# Fitting a minibinder to a pyridoxamine 5'-phosphate oxidase family protein

This site poses a mixed chemical problem. Aromatic and aliphatic side chains, which favor burial, lie close to basic residues and backbone polar groups, which need partners if they give up their water. The target is a pyridoxamine 5'-phosphate oxidase family protein from an Acidimicrobiia bacterium, and the binder is a helical chain of 87 residues. Every structure and binding effect described here is computed, and none is measured.

Target sequence: MTWDDFVQGARQVSWLVFVGTSQPNGRPHVAPVAPGFTDHTIWFATRTGSRKFRNLSENPMVAFHWPVGGTEGPGELFARGRAKLHTALEDRQRLWSAGVLPYDLAGFFGSPETPDLAFVETAVEHASILGPDFQRRTYRP

Starting binder: SNYFEDFLRDVGLSEDEVKKFASLLYSLVDDVREALKNNDKSKLKELYKRAVSIFEEIIEALKKKGDKVAVKIVTDFLAFFLDLMFD

At the start, binder helix 4 lies across the target's Trp15, Pro32, Tyr103, Phe108 and Phe109, with the binder's C-terminal end near target Lys52. Helix 1 also reaches target Phe108, and helix 2 meets target Arg47. Each trial is built on and compared with the best design so far, the incumbent.

## Helix 1 beside the aromatic patch

Trial 1 makes Tyr3Val, and predicted binding is improved. The binder's tyrosine lies against target Tyr103, Asp104 and Phe108, whereas valine reaches only Asp104. Elsewhere, binder Val29 gains contact with target Phe108 and binder Leu84 loses target Tyr103. Removing the ring may let the helices settle differently around Phe108, so a smaller footprint at one position need not be a loss. Val3 is carried forward.

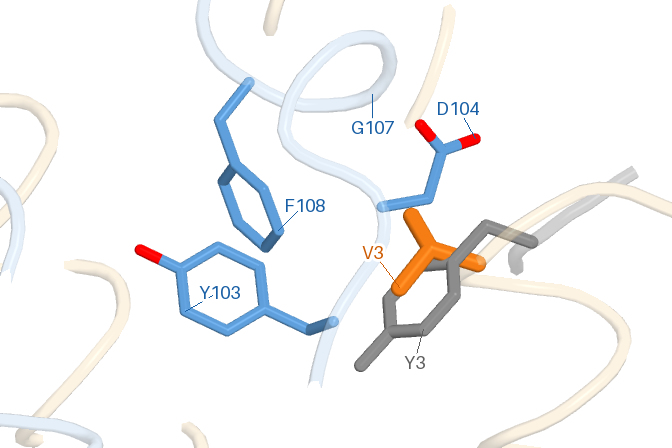
Tyr3Val beside target Tyr103, Asp104, Gly107 and Phe108, with the old side chain gray, the new one orange and target residues blue. Throughout, dashed lines are the polar contacts of just the one model drawn; the discussion ignores those that don't recur across predictions.

## Helix 4 and the C-terminus

In trial 2, Asp87Gly weakens predicted binding. The binder's terminal aspartate forms a salt bridge with target Lys52, hydrogen-bonds to the backbone of Arg51 and rests against Ser50, while its own backbone bonds to Arg47. Glycine only grazes this region, which suggests that the carboxylate anchors the tail among these basic residues. Asp87 stays.

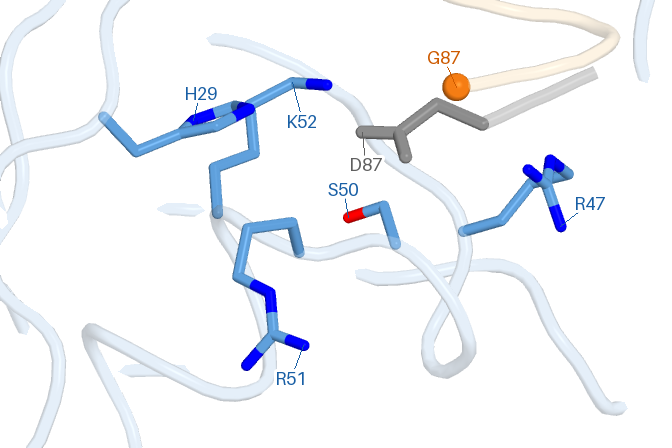
Asp87Gly with target Arg47, Ser50, Arg51 and Lys52.

Trial 3, Ala79Leu, leaves predicted binding essentially unchanged. Both side chains merely brush target Pro32, so the added hydrocarbon seems to find nothing more to bury. The incumbent keeps alanine.

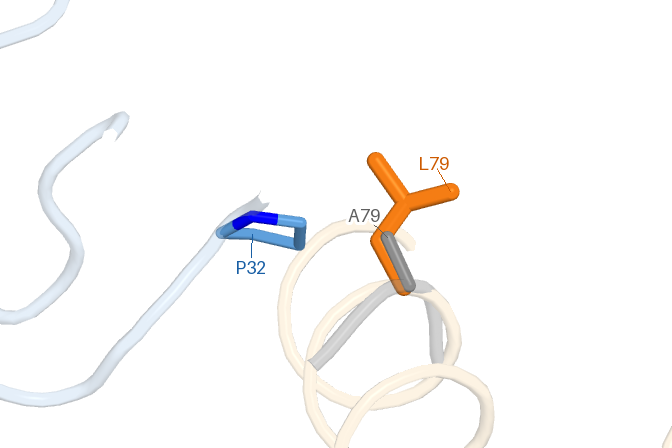
Ala79Leu next to target Pro32.

Trial 4 combines Leu36Lys + Phe80Asn and ranks far worse. In the incumbent, binder Leu36 leans on target Arg47, and binder Phe80 sits among target Trp15, Val33, Ala34, Tyr103 and Phe108. The variant cannot be placed reliably on the target, so its contacts are unknown. A positive charge beside arginine and a small amide in a hydrophobic pocket are both plausible liabilities, and neither edit is kept.

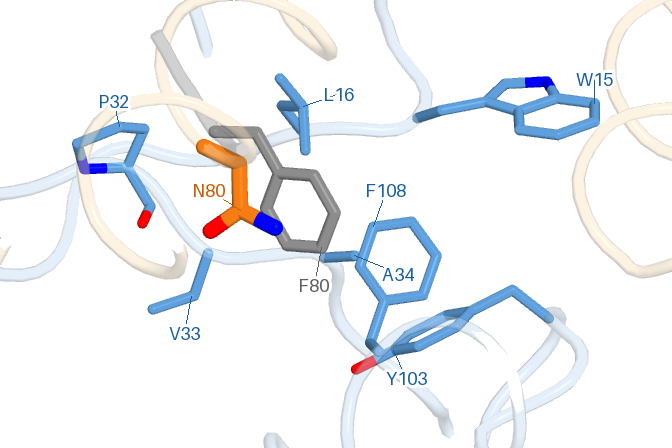
The Phe80Asn position with target Trp15, Val33, Ala34, Tyr103 and Phe108.

With Phe4Leu + Asp87Thr in trial 5, predicted affinity falls sharply. Leucine in helix 1 loses the phenylalanine's contact with target Phe108, and binder Val29 lets go of that ring too. Threonine gives up the terminal salt bridge and hydrogen bonds. Binder Arg33 gains a bond to the backbone of target Gly107, apparently too little compensation, and the pair is dropped.

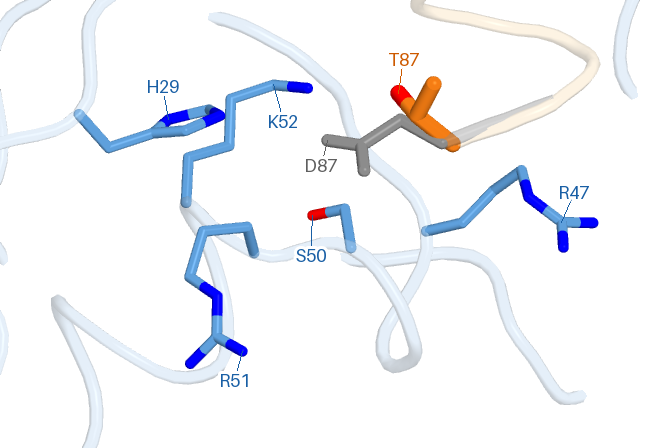
Asp87Thr with target Arg47, Ser50, Arg51 and Lys52.

Asp83Thr, trial 6, reduces predicted binding. Threonine preserves this helix 4 position's contact with target Pro32 but cannot form its salt bridge to Lys52. As a lone edit, it argues that the charge matters here, and aspartate is retained.

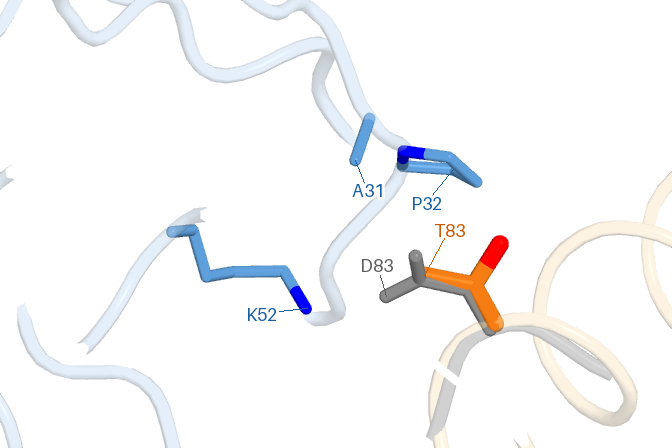
Asp83Thr with target Ala31, Pro32 and Lys52.

## Helix 2 and the margins of the site

Trial 7 introduces Leu36His + Ile73Trp, and predicted affinity rises. Histidine in helix 2 keeps the contact with target Arg47 and adds a hydrogen bond to it. In helix 4, tryptophan settles against target Trp15, which isoleucine scarcely reaches. Binder Leu84 loses a backbone bond to Arg47. Either the polar partner or the broader aromatic surface could account for the gain, and both pass into the new incumbent.

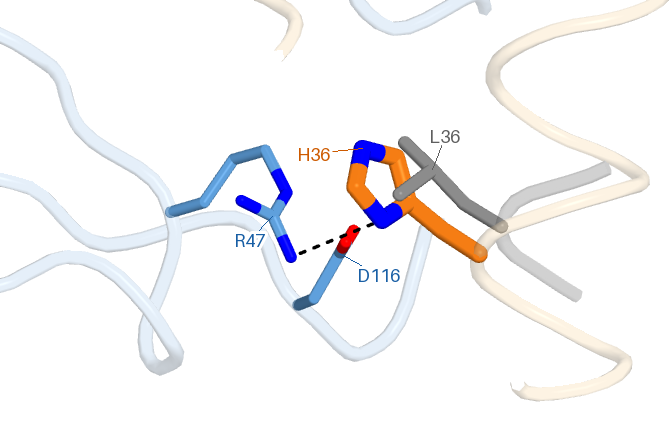
Leu36His with target Arg47 and Asp116.

Val11Ala + Asp87Gly ranks worse in trial 8. Binder position 11, in helix 1, makes no lasting target contact with either side chain, while glycine again sheds the tail's polar bonds. Binder Val3 also loses target Asp104, and binder Phe77 loses target Phe108. Given trial 2, glycine could explain the decline, leaving the alanine's effect unknown. The incumbent stands.

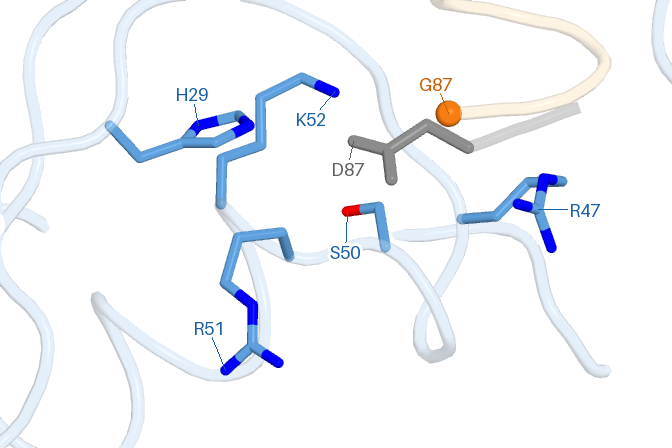
Asp87Gly near target His29, Arg47, Ser50, Arg51 and Lys52.

For Arg33Ser + Asp87Phe, trial 9, predicted binding is weaker. From helix 2, binder Arg33 now hydrogen-bonds to the backbone of target Phe108 and lies along Phe109; the short serine keeps neither interaction. Phenylalanine at the terminus only skims the basic patch. Binder Leu84 and Met85 gain backbone bonds to target Arg47, but these seem not to repay the losses, and both edits are discarded.

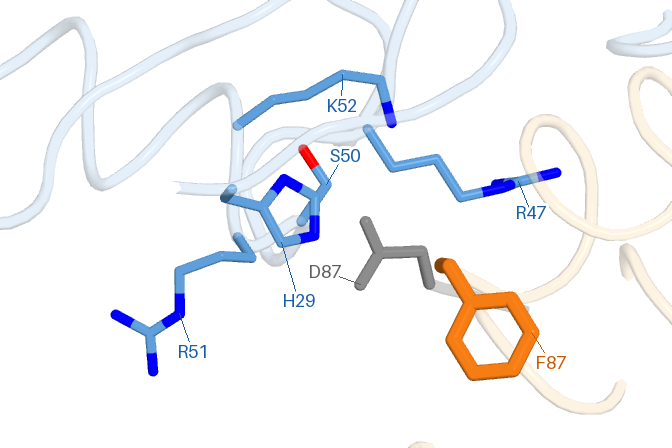
Asp87Phe with target Arg47, Ser50, Arg51 and Lys52.

Trial 10 tests Glu34Ala, and predicted binding is about the same. Unlike its neighbor Arg33, this binder position has no persistent contact with the target before or after the edit. Glutamate remains.

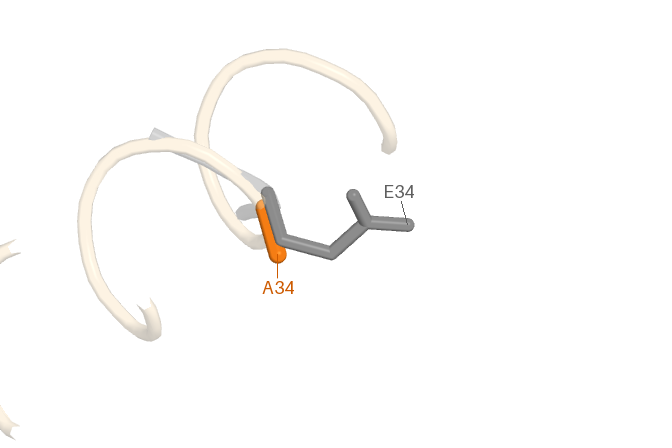
Glu34Ala, with no target residue close enough to be drawn.

## The hydrophobic face of helix 4 and its tail

In trial 11, Phe77Ile + Leu84Phe lowers predicted affinity. Binder Phe77 spans target Trp15 and Phe108, but isoleucine holds only Trp15. Phenylalanine at 84 keeps leucine's contacts with target Phe108 and Phe109 and adds Ala45 and Tyr103. That wider reach may fail to offset the lost ring at 77, or may itself crowd the interface. Neither edit is adopted.

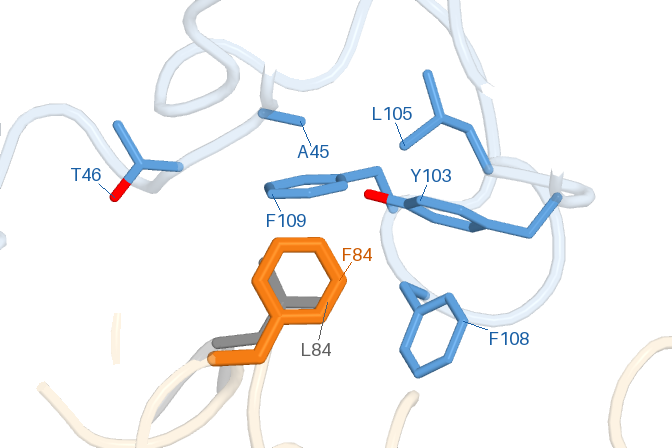
Leu84Phe among target Ala45, Tyr103, Phe108 and Phe109.

Trial 12, Leu84Val + Asp87Asn, greatly reduces predicted binding. Valine still meets target Phe108 and Phe109, and its backbone bonds to Arg47. Asparagine resembles aspartate in shape but is neutral, and the tail's former contacts give way to a backbone-to-backbone bond with target Ser50. Binder Arg33 gains target Gly110, while binder Phe80 loses its contact with target Leu16. The missing charge is a likely contributor, though the shorter side chain at 84 may share the cost. The incumbent is kept.

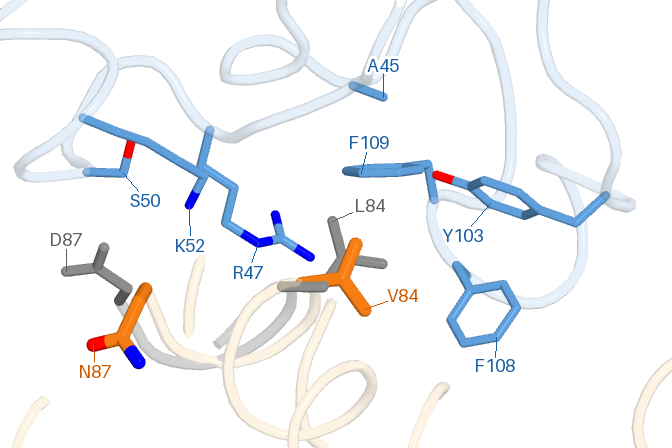
Leu84Val + Asp87Asn with target Arg47, Ser50, Lys52, Phe108 and Phe109.

Predicted binding is much weaker with Phe80Asn + Leu84Phe in trial 13. Asparagine retains target Val33 and Ala34 but abandons Trp15, Leu16, Tyr103 and Phe108. The ring at 84 now lies toward target Ala45, Thr46, Arg47 and Leu117, keeping Phe109. Binder Met85 joins it in losing Phe108, and binder Asp87 loses its backbone bond to Arg47. New contacts from binder Asp76 to target Ser14 and binder Ala79 to target Pro32 apparently cannot make up for the emptied aromatic pocket, and the variant is set aside.

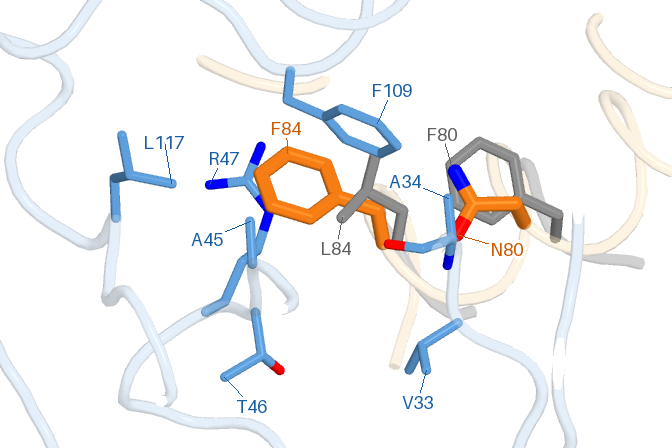
Phe80Asn + Leu84Phe with target Val33, Ala34, Ala45, Arg47, Phe109 and Leu117.

Trial 14 applies Asp87Gly alone to the present incumbent, and it ranks worse. The salt bridge to target Lys52 and the bonds to Arg47 and Arg51 disappear again. Binder Leu84 picks up a backbone bond to Arg47, seemingly a poor substitute, so Asp87 stays.

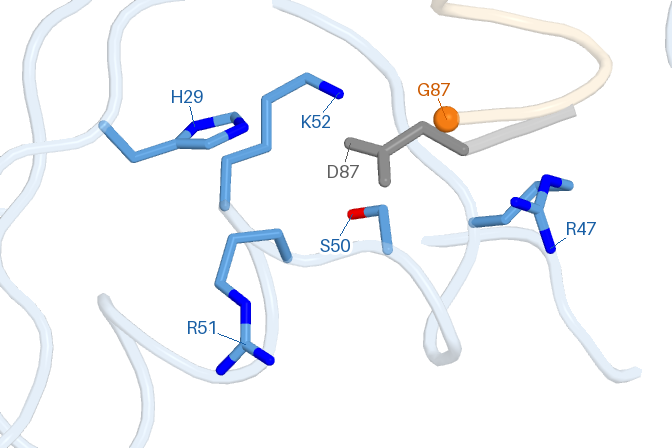
Asp87Gly beside target Arg47, Ser50, Arg51 and Lys52.

## Helices 1 and 2 around Phe108

Trial 15 pairs Val3Asn + Leu84Trp, and predicted affinity falls. Asparagine largely loses valine's contact with target Asp104. Tryptophan keeps target Phe108 and Phe109, reaches Arg47 and hydrogen-bonds to the Phe108 backbone, but the whole binder shifts. Binder Asn2, Phe7 and Val29 gain target Pro102, Trp15 and Gly107, respectively, while Val29, Arg33 and Met85 lose interactions with Phe108. The bulky indole may be displacing a better arrangement, and the pair is not kept.

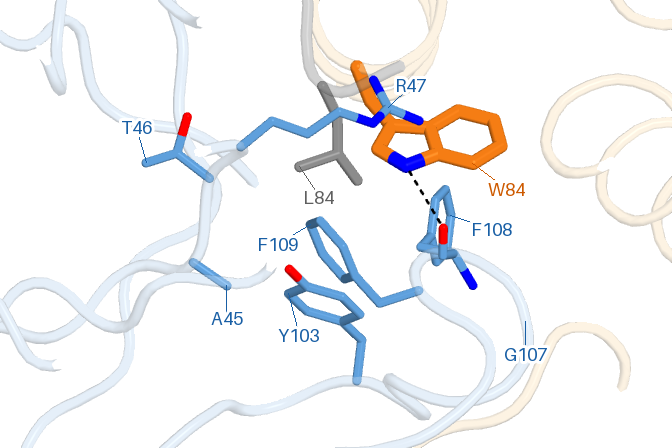
Leu84Trp with target Arg47, Tyr103, Phe108 and Phe109.

With Phe4Leu + Asp76Glu, trial 16, predicted binding is reduced. This time leucine maintains contact with target Phe108, although binder Val3 loses target Asp104. In helix 4, Asp76 lightly touches target Trp15 and Leu16, and glutamate skims only Trp15. These small changes do not clearly explain the result, and the incumbent holds.

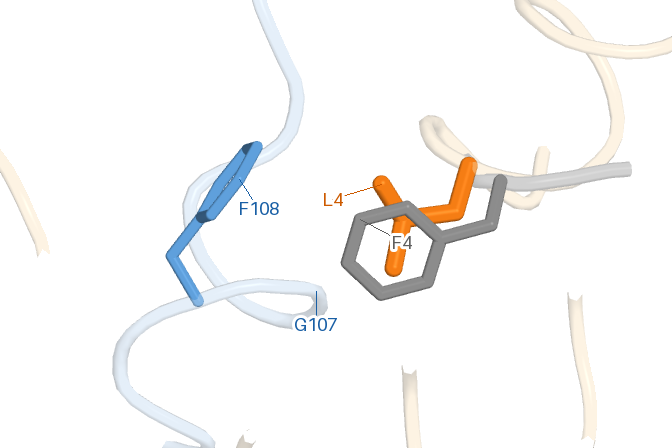
Phe4Leu with target Gly107 and Phe108.

Trial 17 makes Phe4His + Lys65Arg, and predicted binding is stronger. Histidine keeps a ring against target Phe108 and adds a hydrogen bond to the backbone of Gly107, which phenylalanine's side chain cannot supply. Binder position 65, in helix 3, has no regular target contact as lysine or arginine. Histidine therefore offers the more visible explanation, though it is not tested alone. Both edits are carried forward.

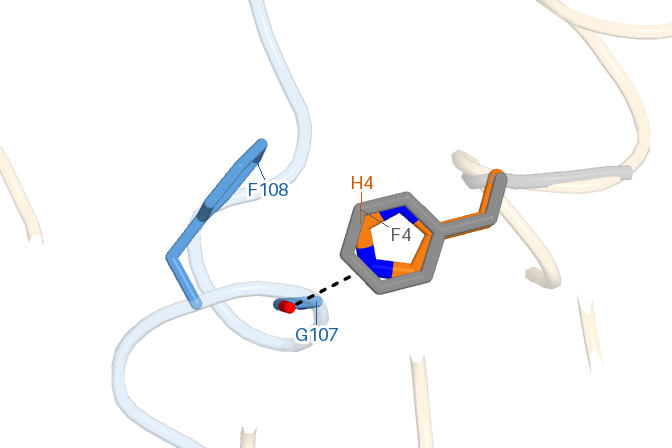
Phe4His with target Gly107 and Phe108.

In trial 18, Val32Ile ranks far worse. Neither side chain at this helix 2 position makes sustained contact with the target, so the contacts do not explain the drop. The extra methylene might disturb the binder's own packing, but that is conjecture. Valine stays.

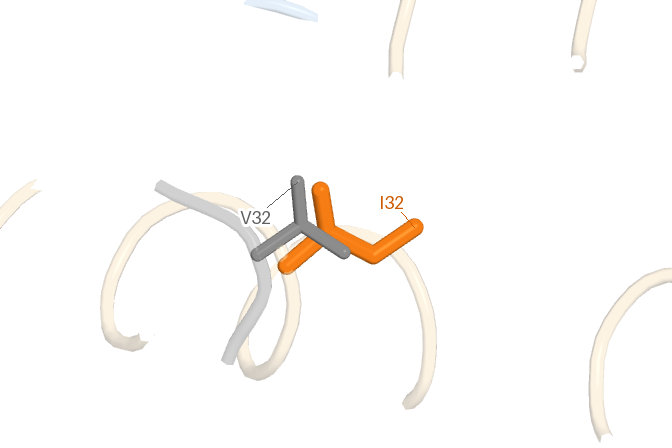
Val32Ile, with no target residue near enough to be shown.

## What this target wants

The best design is the incumbent from trial 17, carrying Tyr3Val + Phe4His + Leu36His + Lys65Arg + Ile73Trp. It ranks far better than the start, and its interface is predicted with confidence.

Final binder: SNVHEDFLRDVGLSEDEVKKFASLLYSLVDDVREAHKNNDKSKLKELYKRAVSIFEEIIEALKKRGDKVAVKWVTDFLAFFLDLMFD

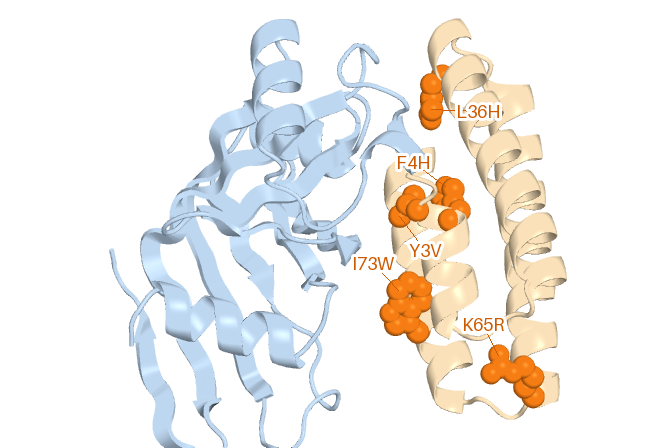
The final complex, with the target pale blue, the binder pale orange and side chains that differ from the start as orange spheres.

The predictions favor a hydrophobic helix 4 laid across target Trp15, Tyr103, Phe108 and Phe109. Binder Phe80 is central, supported by Phe77, Phe81, Leu84 and Met85, with Trp73 extending the surface over Trp15. Every variant that replaces Phe77, Phe80 or Leu84 ranks worse, although each carries a second edit.

At the basic end, the predictions favor carboxylates at binder positions 83 and 87, both paired with target Lys52, and single edits support each. Around the rim, they favor a compact valine at 3 and side chains that combine packing with hydrogen bonding: His4 to the target's Gly107 backbone, Arg33 to its Phe108 backbone and His36 to its Arg47. The evidence for those bonds comes from paired edits.

On these predictions, a designer should avoid neutralizing either aspartate, putting a small polar residue at 80, or enlarging 84 simply to collect contacts. Leucine at 79 and alanine at 34 bring no predicted benefit, and position 32 is best left as valine even though it makes no stable contact with the target.